# Editing a helical minibinder against a Rhodosorus marinus Nudix domain

The surface this binder covers is a largely hydrophobic stretch of β-strands, bordered by loops, the start of a helix and an acidic N-terminal segment. It belongs to a Nudix hydrolase domain-containing protein from Rhodosorus marinus, and the 67-residue minibinder lies across it with its second and third helices.

Target sequence: MVDDAQMIRVGLGVFIERGSKFLIGKRIGSHGSGTWGLPGGYLEFGESFEECARREAREETGLELGSQVSVVTAVNNIFEEEMKHTVTIFVRGTSAEGTPKVMEPSKCENWMWVDWDQELPSPLFLPLEQLAMKGDGLGFLAKKP

Starting binder: MSELEREIDEFRQRVEGDDLPDEIKRSLLQFVYVLFQMIENGLDDSIIRIMLQLIINNYRRQRRRQR

All structures and binding effects here are computed, with nothing measured at the bench. Each variant is compared with the reference, meaning the best design so far, which is initially the starting binder.

## V34I/R61D

Binder Val34, on helix 2, rests against target Val10 and Phe49, while Arg61, on helix 3, has no stable partner. The binder bearing V34I/R61D is predicted to stick to the target far worse than the reference.

Ile34 keeps both contacts and also reaches target Leu43, and Asp61 stays unengaged. The extra methyl group may crowd the interface, or the aspartate may be repelled by the target's acidic N-terminus. The pair cannot separate these explanations, and neither edit is kept.

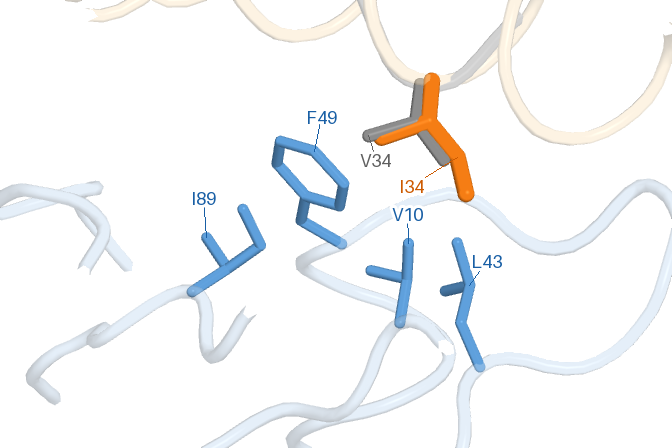
V34I, with the old side chain in gray, the new one in orange, and target Val10, Leu43, Phe49 and Ile89 in blue. Here and below, any dashes link polar atoms that lie close in one sampled model; the discussion ignores those that don't recur across predictions.

## Q30T

Gln30, on binder helix 2, lies against target Phe45. With Q30T, the modelled binder appears to bind less tightly, so the edit is dropped.

Thr30 makes no lasting contact, probably because it is too short to reach the ring. Nearby, binder Tyr33 gains a hydrogen bond to the target's Glu47 backbone, but binder Gln37 loses its contact with Ser48 and its bond to the Phe49 backbone.

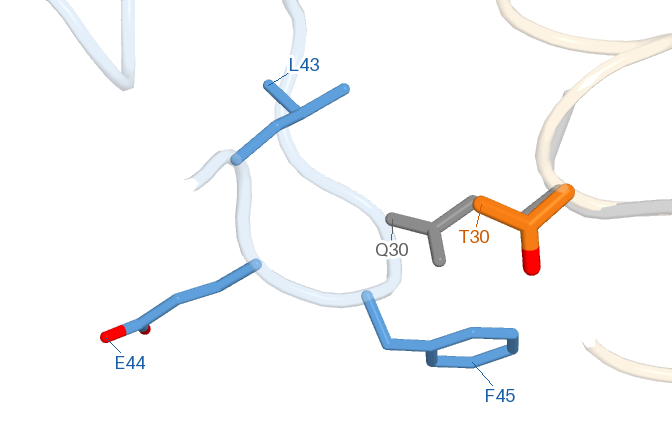
Q30T beside target Leu43, Glu44 and Phe45.

## M51F/Q62E

On binder helix 3, Met51 sits on target Ala74, Val75 and Val87, and Gln62 touches target Met7. Under M51F/Q62E, predicted affinity moves downward.

Phe51 adds target Asn76 to the methionine's contacts, while Glu62 leaves Met7 and only grazes Gln6. A rigid ring may fit the strands less well than a flexible methionine, and a new negative charge may be unwelcome near the acidic N-terminus. Both edits are discarded.

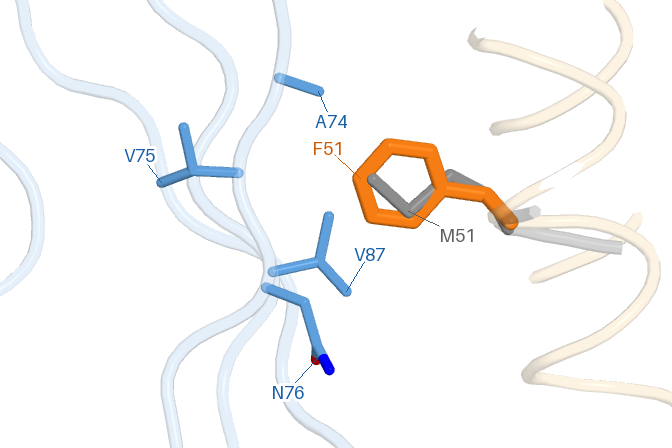
M51F with target Ala74, Val75, Asn76 and Val87.

## Q37M/M51F

Here the same Met51 edit accompanies one at binder Gln37, which touches target Ser48 and Phe49 and hydrogen-bonds to the backbone of Glu47 and Phe49. This variant is expected to stick less well than the reference, which stays in place.

Met37 preserves the packing but lacks the amide needed for those hydrogen bonds, and Phe51 again reaches target Asn76. The lost bonds are a plausible cost, although the phenylalanine could also contribute.

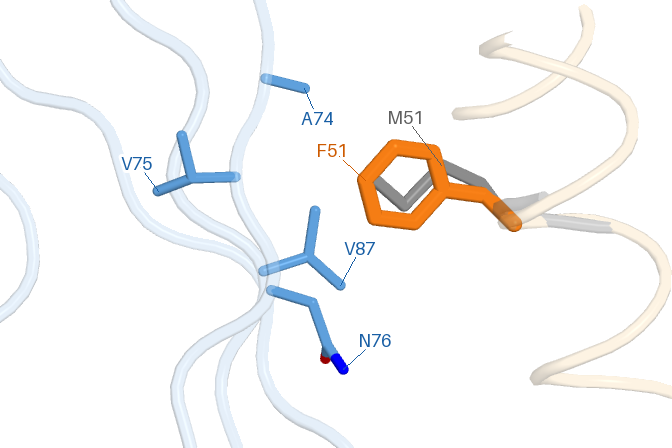
M51F against target Ala74, Val75, Asn76 and Val87.

## N41M/L54A

Binder Asn41, at the end of helix 2, touches target Val71, and Leu54 on helix 3 touches target Asn76. With N41M/L54A, the binder is predicted to bind far less tightly, and neither edit survives.

No reliable bound arrangement emerges, so there are no new contacts to interpret. Trimming leucine to alanine may remove useful hydrophobic surface, but its effect is not separable from that of Met41.

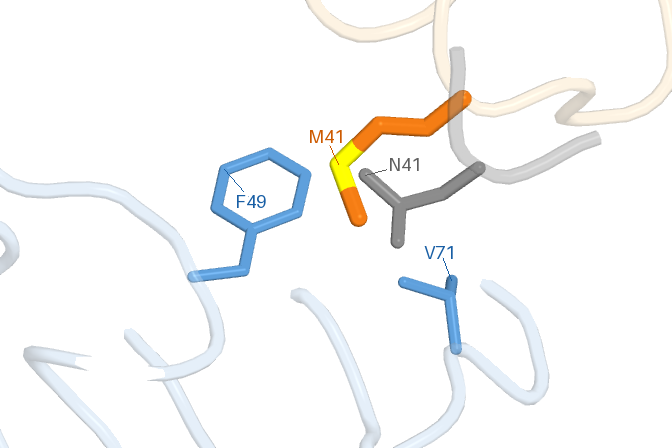
N41M near target Phe49 and Val71.

## R65Q

Arg65, near the binder's C-terminus, forms a salt bridge with target Asp3. Under R65Q, computed affinity hardly moves.

Gln65 settles against target Ala5 instead. The salt bridge seems dispensable, perhaps because water competes well for charges at the edge of an interface. With nothing gained, the reference keeps its arginine.

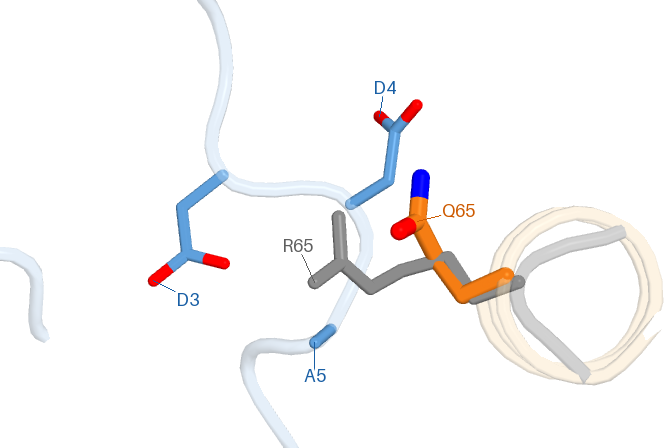
R65Q alongside target Asp3, Asp4 and Ala5.

## Q37L/M38F

Binder Gln37 and Met38 both lean on target Phe49, with Gln37 also supplying its hydrogen bonds to the target backbone. The binder bearing Q37L/M38F is predicted to stick far worse than the reference.

It cannot be placed on the target with confidence. Leucine cannot make the amide's bonds, and phenylalanine may be too bulky beside Phe49, so either edit could be responsible. Both are set aside.

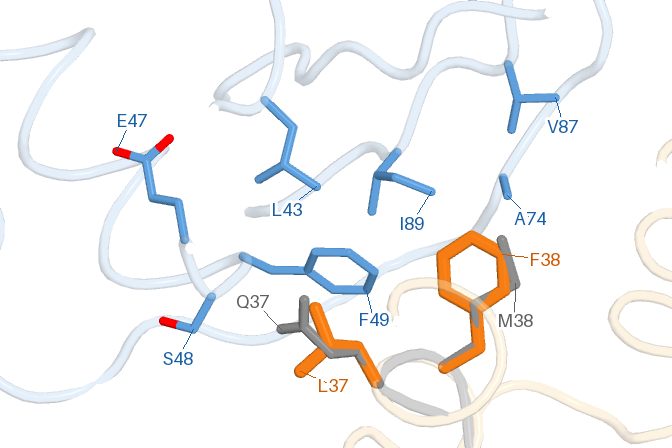
Q37L/M38F laid onto the earlier design's pose, with target residues including Glu47, Ser48, Phe49 and Ala74.

## Q62K

This edit changes only binder Gln62, the helix 3 neighbor of target Met7. With Q62K, modelled binding is much weaker, and the glutamine stays.

Like Glu62 earlier, Lys62 merely brushes target Gln6. Farther away, binder Gln30 loses target Phe45, and binder Gln37 loses Ser48 and its bond to the Phe49 backbone. Since both charges give up Met7, a neutral side chain may seat this end of the helix better.

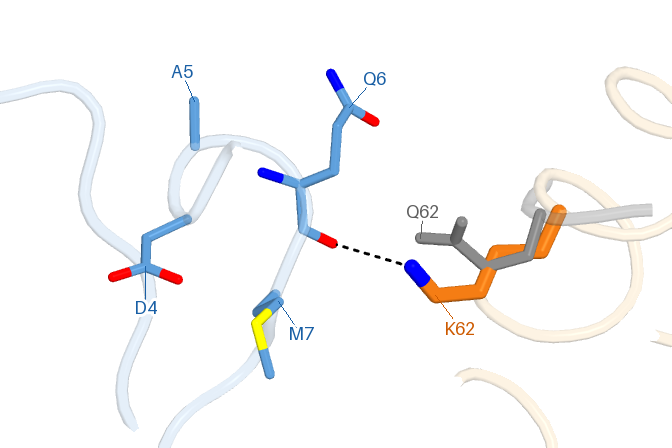
Q62K near target Asp4, Ala5, Gln6 and Met7.

## M51R

Binder Met51 covers the nonpolar patch formed by target Ala74, Val75 and Val87. Under M51R, predicted affinity falls sharply, so the edit is rejected.

The variant has no dependable docked position. The likely problem is that burying arginine here strips water from its charge without offering a compensating partner.

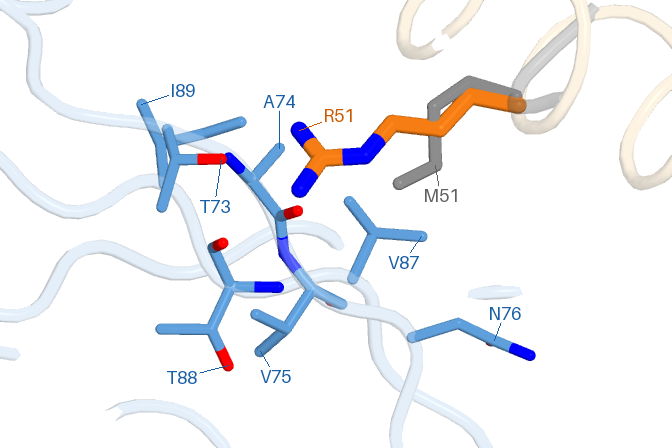
M51R laid onto the earlier design's pose, among target residues including Ala74, Val75, Asn76 and Val87.

## I55R

Ile55, on binder helix 3, makes only glancing contact with target Ile8. The binder bearing I55R is expected to stick far worse than the reference.

Its placement on the target is uncertain. Isoleucine may support the binder's own helix packing, or arginine may bring charge too near the hydrophobic interface. Ile55 is retained, and it shows that a lightly contacting residue is not necessarily free to change.

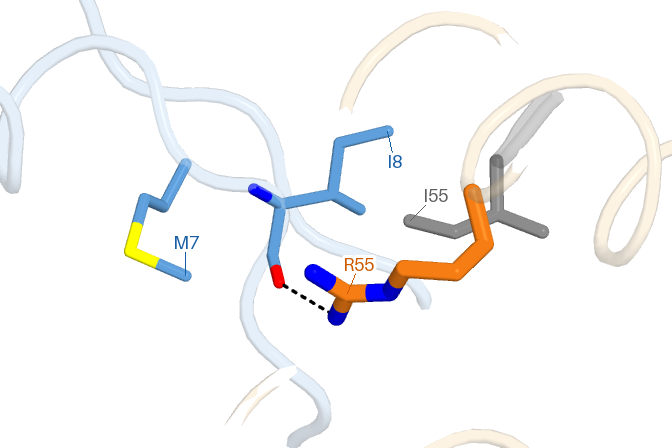
I55R beside target Met7 and Ile8.

## S27N

Ser27, on binder helix 2, only just reaches target Met7. With S27N, the binder appears in the prediction to bind more tightly.

Asn27 lies against Met7 and hydrogen-bonds to the backbone of target Ile8, while binder Glu23 also picks up Met7. The longer amide probably spans a gap that serine cannot, satisfying a backbone group on the target. This variant becomes the reference.

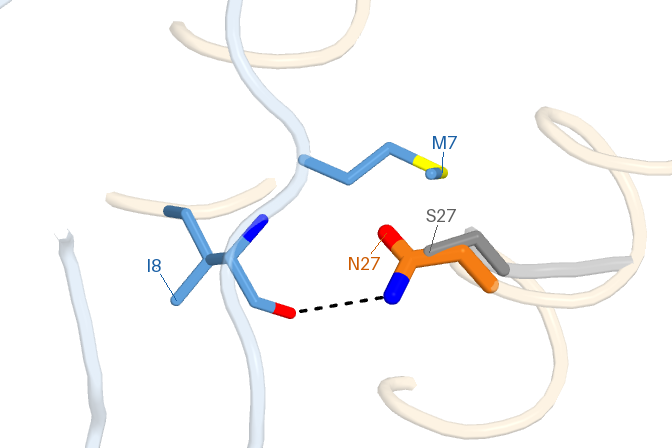
S27N with target Met7 and Ile8.

## R26Q/R65L

In the new reference, binder Arg26 on helix 2 rests on target Phe45, and binder Arg65 touches target Ala5 and hydrogen-bonds to its backbone. Under R26Q/R65L, computed affinity moves downward.

Gln26 has no persistent contact, Leu65 shifts to target Gln6, and binder Gln62 loses a bond to the Ala5 backbone. Because position 65 tolerates glutamine, losing Phe45 is a tempting explanation, but leucine is a different substitution and neither edit is isolated. Both arginines stay.

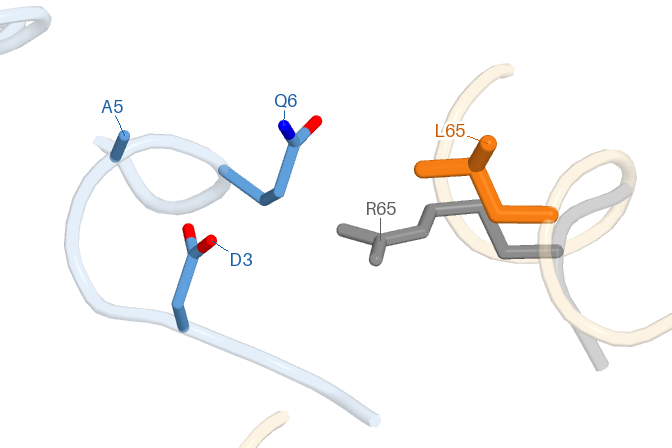
R65L near target Asp3, Ala5 and Gln6.

## L28H

Leu28, on binder helix 2, has no regular contact with the target. The binder bearing L28H is predicted to stick much worse than the reference, so the leucine remains.

His28 does not engage the target either, yet binder Arg26 loses target Phe45, and binder Gln37 loses Ser48 and its bond to the Phe49 backbone. The effect looks indirect: a polar ring may disturb the binder's core and shift helix 2.

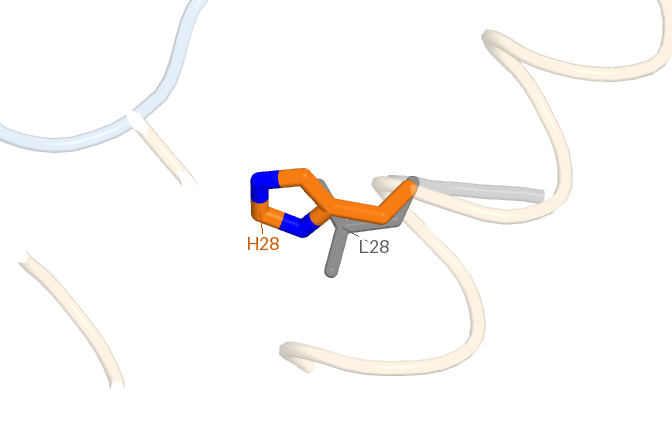
L28H, with no target residue close enough to be drawn.

## V34A/R61K

Binder Val34 contacts target Val10 and Phe49, and in this reference binder Arg61 forms a salt bridge with target Asp4. With V34A/R61K, the modelled binder appears to bind more tightly.

Ala34 keeps both partners, Lys61 has no stable contact, and binder Met38 newly reaches target Ala74. A smaller residue at 34 may let the helix settle closer, which also fits the poor result of the variant containing Ile34. Position 61 changes in both variants, however, so alanine cannot take sole credit. Both edits join S27N in the reference.

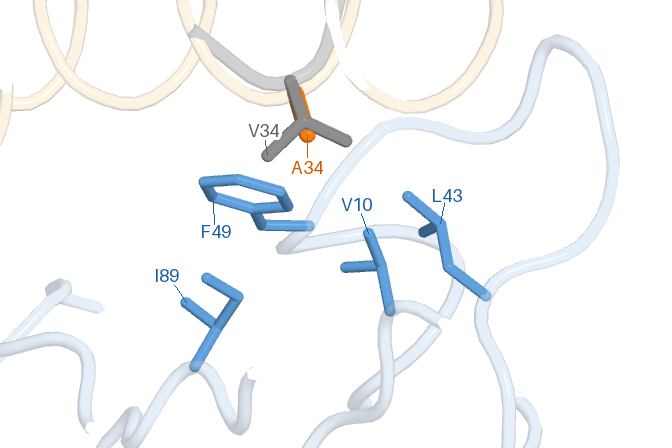
V34A among target Val10, Leu43, Phe49 and Ile89.

## M51K

Binder Met51 still sits over target Ala74, Val75 and Val87. Under M51K, expected affinity drops steeply, and the edit is dropped.

No convincing complex is predicted. Lysine is long and flexible like methionine, but it ends in a charge. Together with M51R, this suggests that the patch does not tolerate a buried cation.

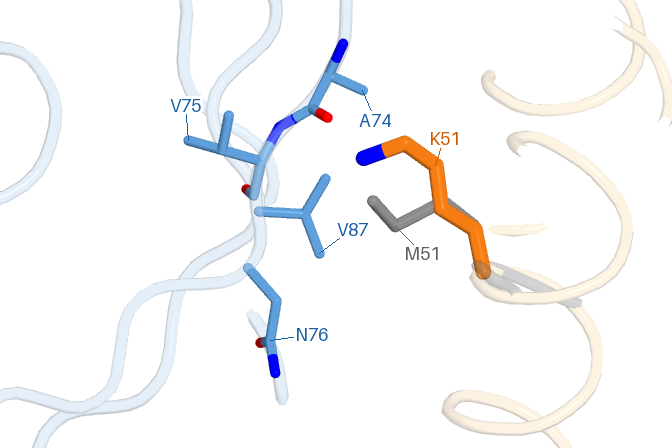
M51K laid onto the earlier design's pose, with target Ala74, Val75, Asn76 and Val87.

## M51K/R65L

The same replacement of Met51 is now paired with an edit at binder Arg65, which in this reference forms a salt bridge with target Asp3. The binder bearing both is predicted to stick far worse, and neither is adopted.

Again the binding geometry is unresolved. M51K alone is enough for a loss this large, and Leu65 evidently does not rescue it.

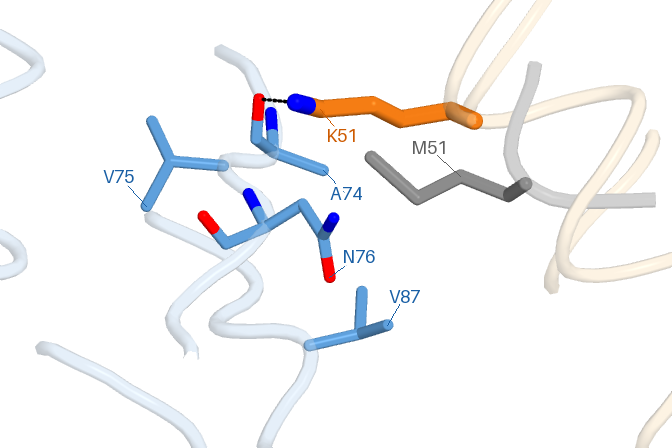
M51K beside target Ala74, Val75, Asn76 and Val87.

## Y33F/L43F

Binder Tyr33 lies on target Phe45, while binder Leu43, in the loop between helices 2 and 3, touches target Val71 and Thr73. With Y33F/L43F, the binder is computed to bind far less tightly.

Phe33 moves to target Gly46. Phe43 keeps the leucine's partners and adds target Ala74, which binder Met38 loses. The larger loop residue may displace Met38, though removing the tyrosine hydroxyl could matter too. The reference is unchanged.

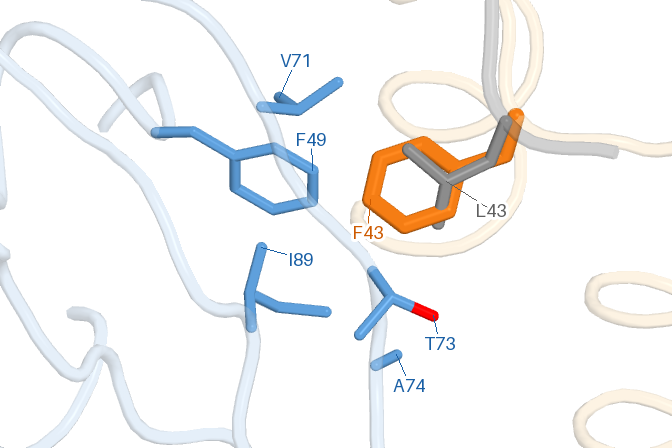
L43F with target Phe49, Val71, Thr73, Ala74 and Ile89.

## N41I

Binder Asn41, next to target Val71, is now edited alone. Under N41I, predicted affinity moves downward, so the asparagine is kept.

Ile41 touches target Phe49 as well as Val71, but binder Gln37 loses its bonds to the target backbone, and binder Met38 trades target Ala74 for Ile89. The branched side chain may gain local packing at the price of pushing its neighbors out of position.

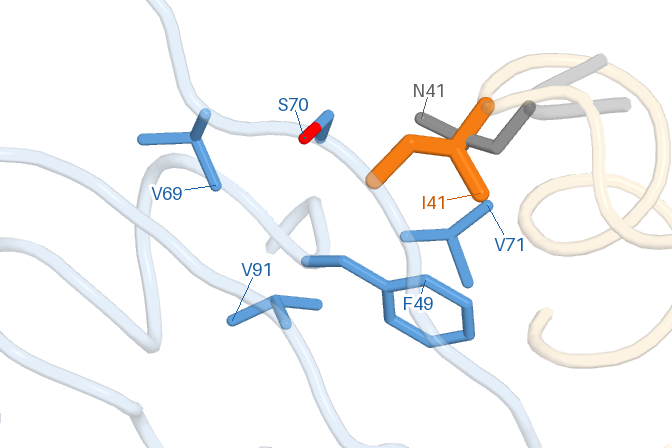
N41I near target Phe49, Val69, Ser70, Val71 and Val91.

## S27N/V34A/R61K and what this target wants

The best design carries S27N/V34A/R61K. It is predicted to bind far better than the start, with a confidently modelled interface.

Final binder: MSELEREIDEFRQRVEGDDLPDEIKRNLLQFVYALFQMIENGLDDSIIRIMLQLIINNYRKQRRRQR

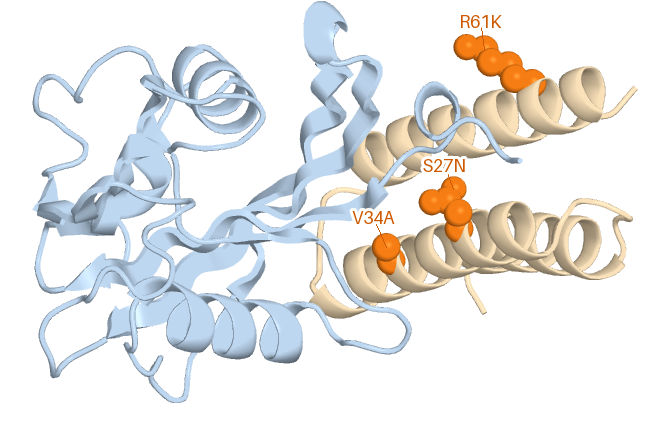
The final complex, with the target in pale blue, the binder in pale orange and the S27N/V34A/R61K side chains as orange spheres.

The predictions favor a nonpolar center that fits without crowding. Binder Phe31 covers target Ile8, Val10 and Val87, although no variant tests it. Binder Met51 covers target Ala74, Val75 and Val87, with Met38, Leu43 and Leu54 extending the binder's hydrophobic face. A small residue at 34 appears to suit target Val10 and Phe49, though that evidence comes from paired edits.

Around this center, they favor neutral amides that reach the target backbone: binder Asn27 to Ile8, Gln30 to Leu43, Gln37 to Glu47 and Phe49, and the untested Asn58 to Gln6. Asn27 is the only improvement traced to a single edit. Binder Arg26, Gln30 and Tyr33 also gather around target Phe45, whereas the salt bridge from binder Arg65 looks optional.

On the binder, the predictions argue against positive charge at 51, 55 and 62, histidine at 28, threonine at 30 and isoleucine at 41. Every variant introducing phenylalanine at 38, 43 or 51 also loses ground, though always alongside another edit. Added bulk can make new contacts while predicted binding weakens, so check whether the neighboring packing and backbone hydrogen bonds survive each edit.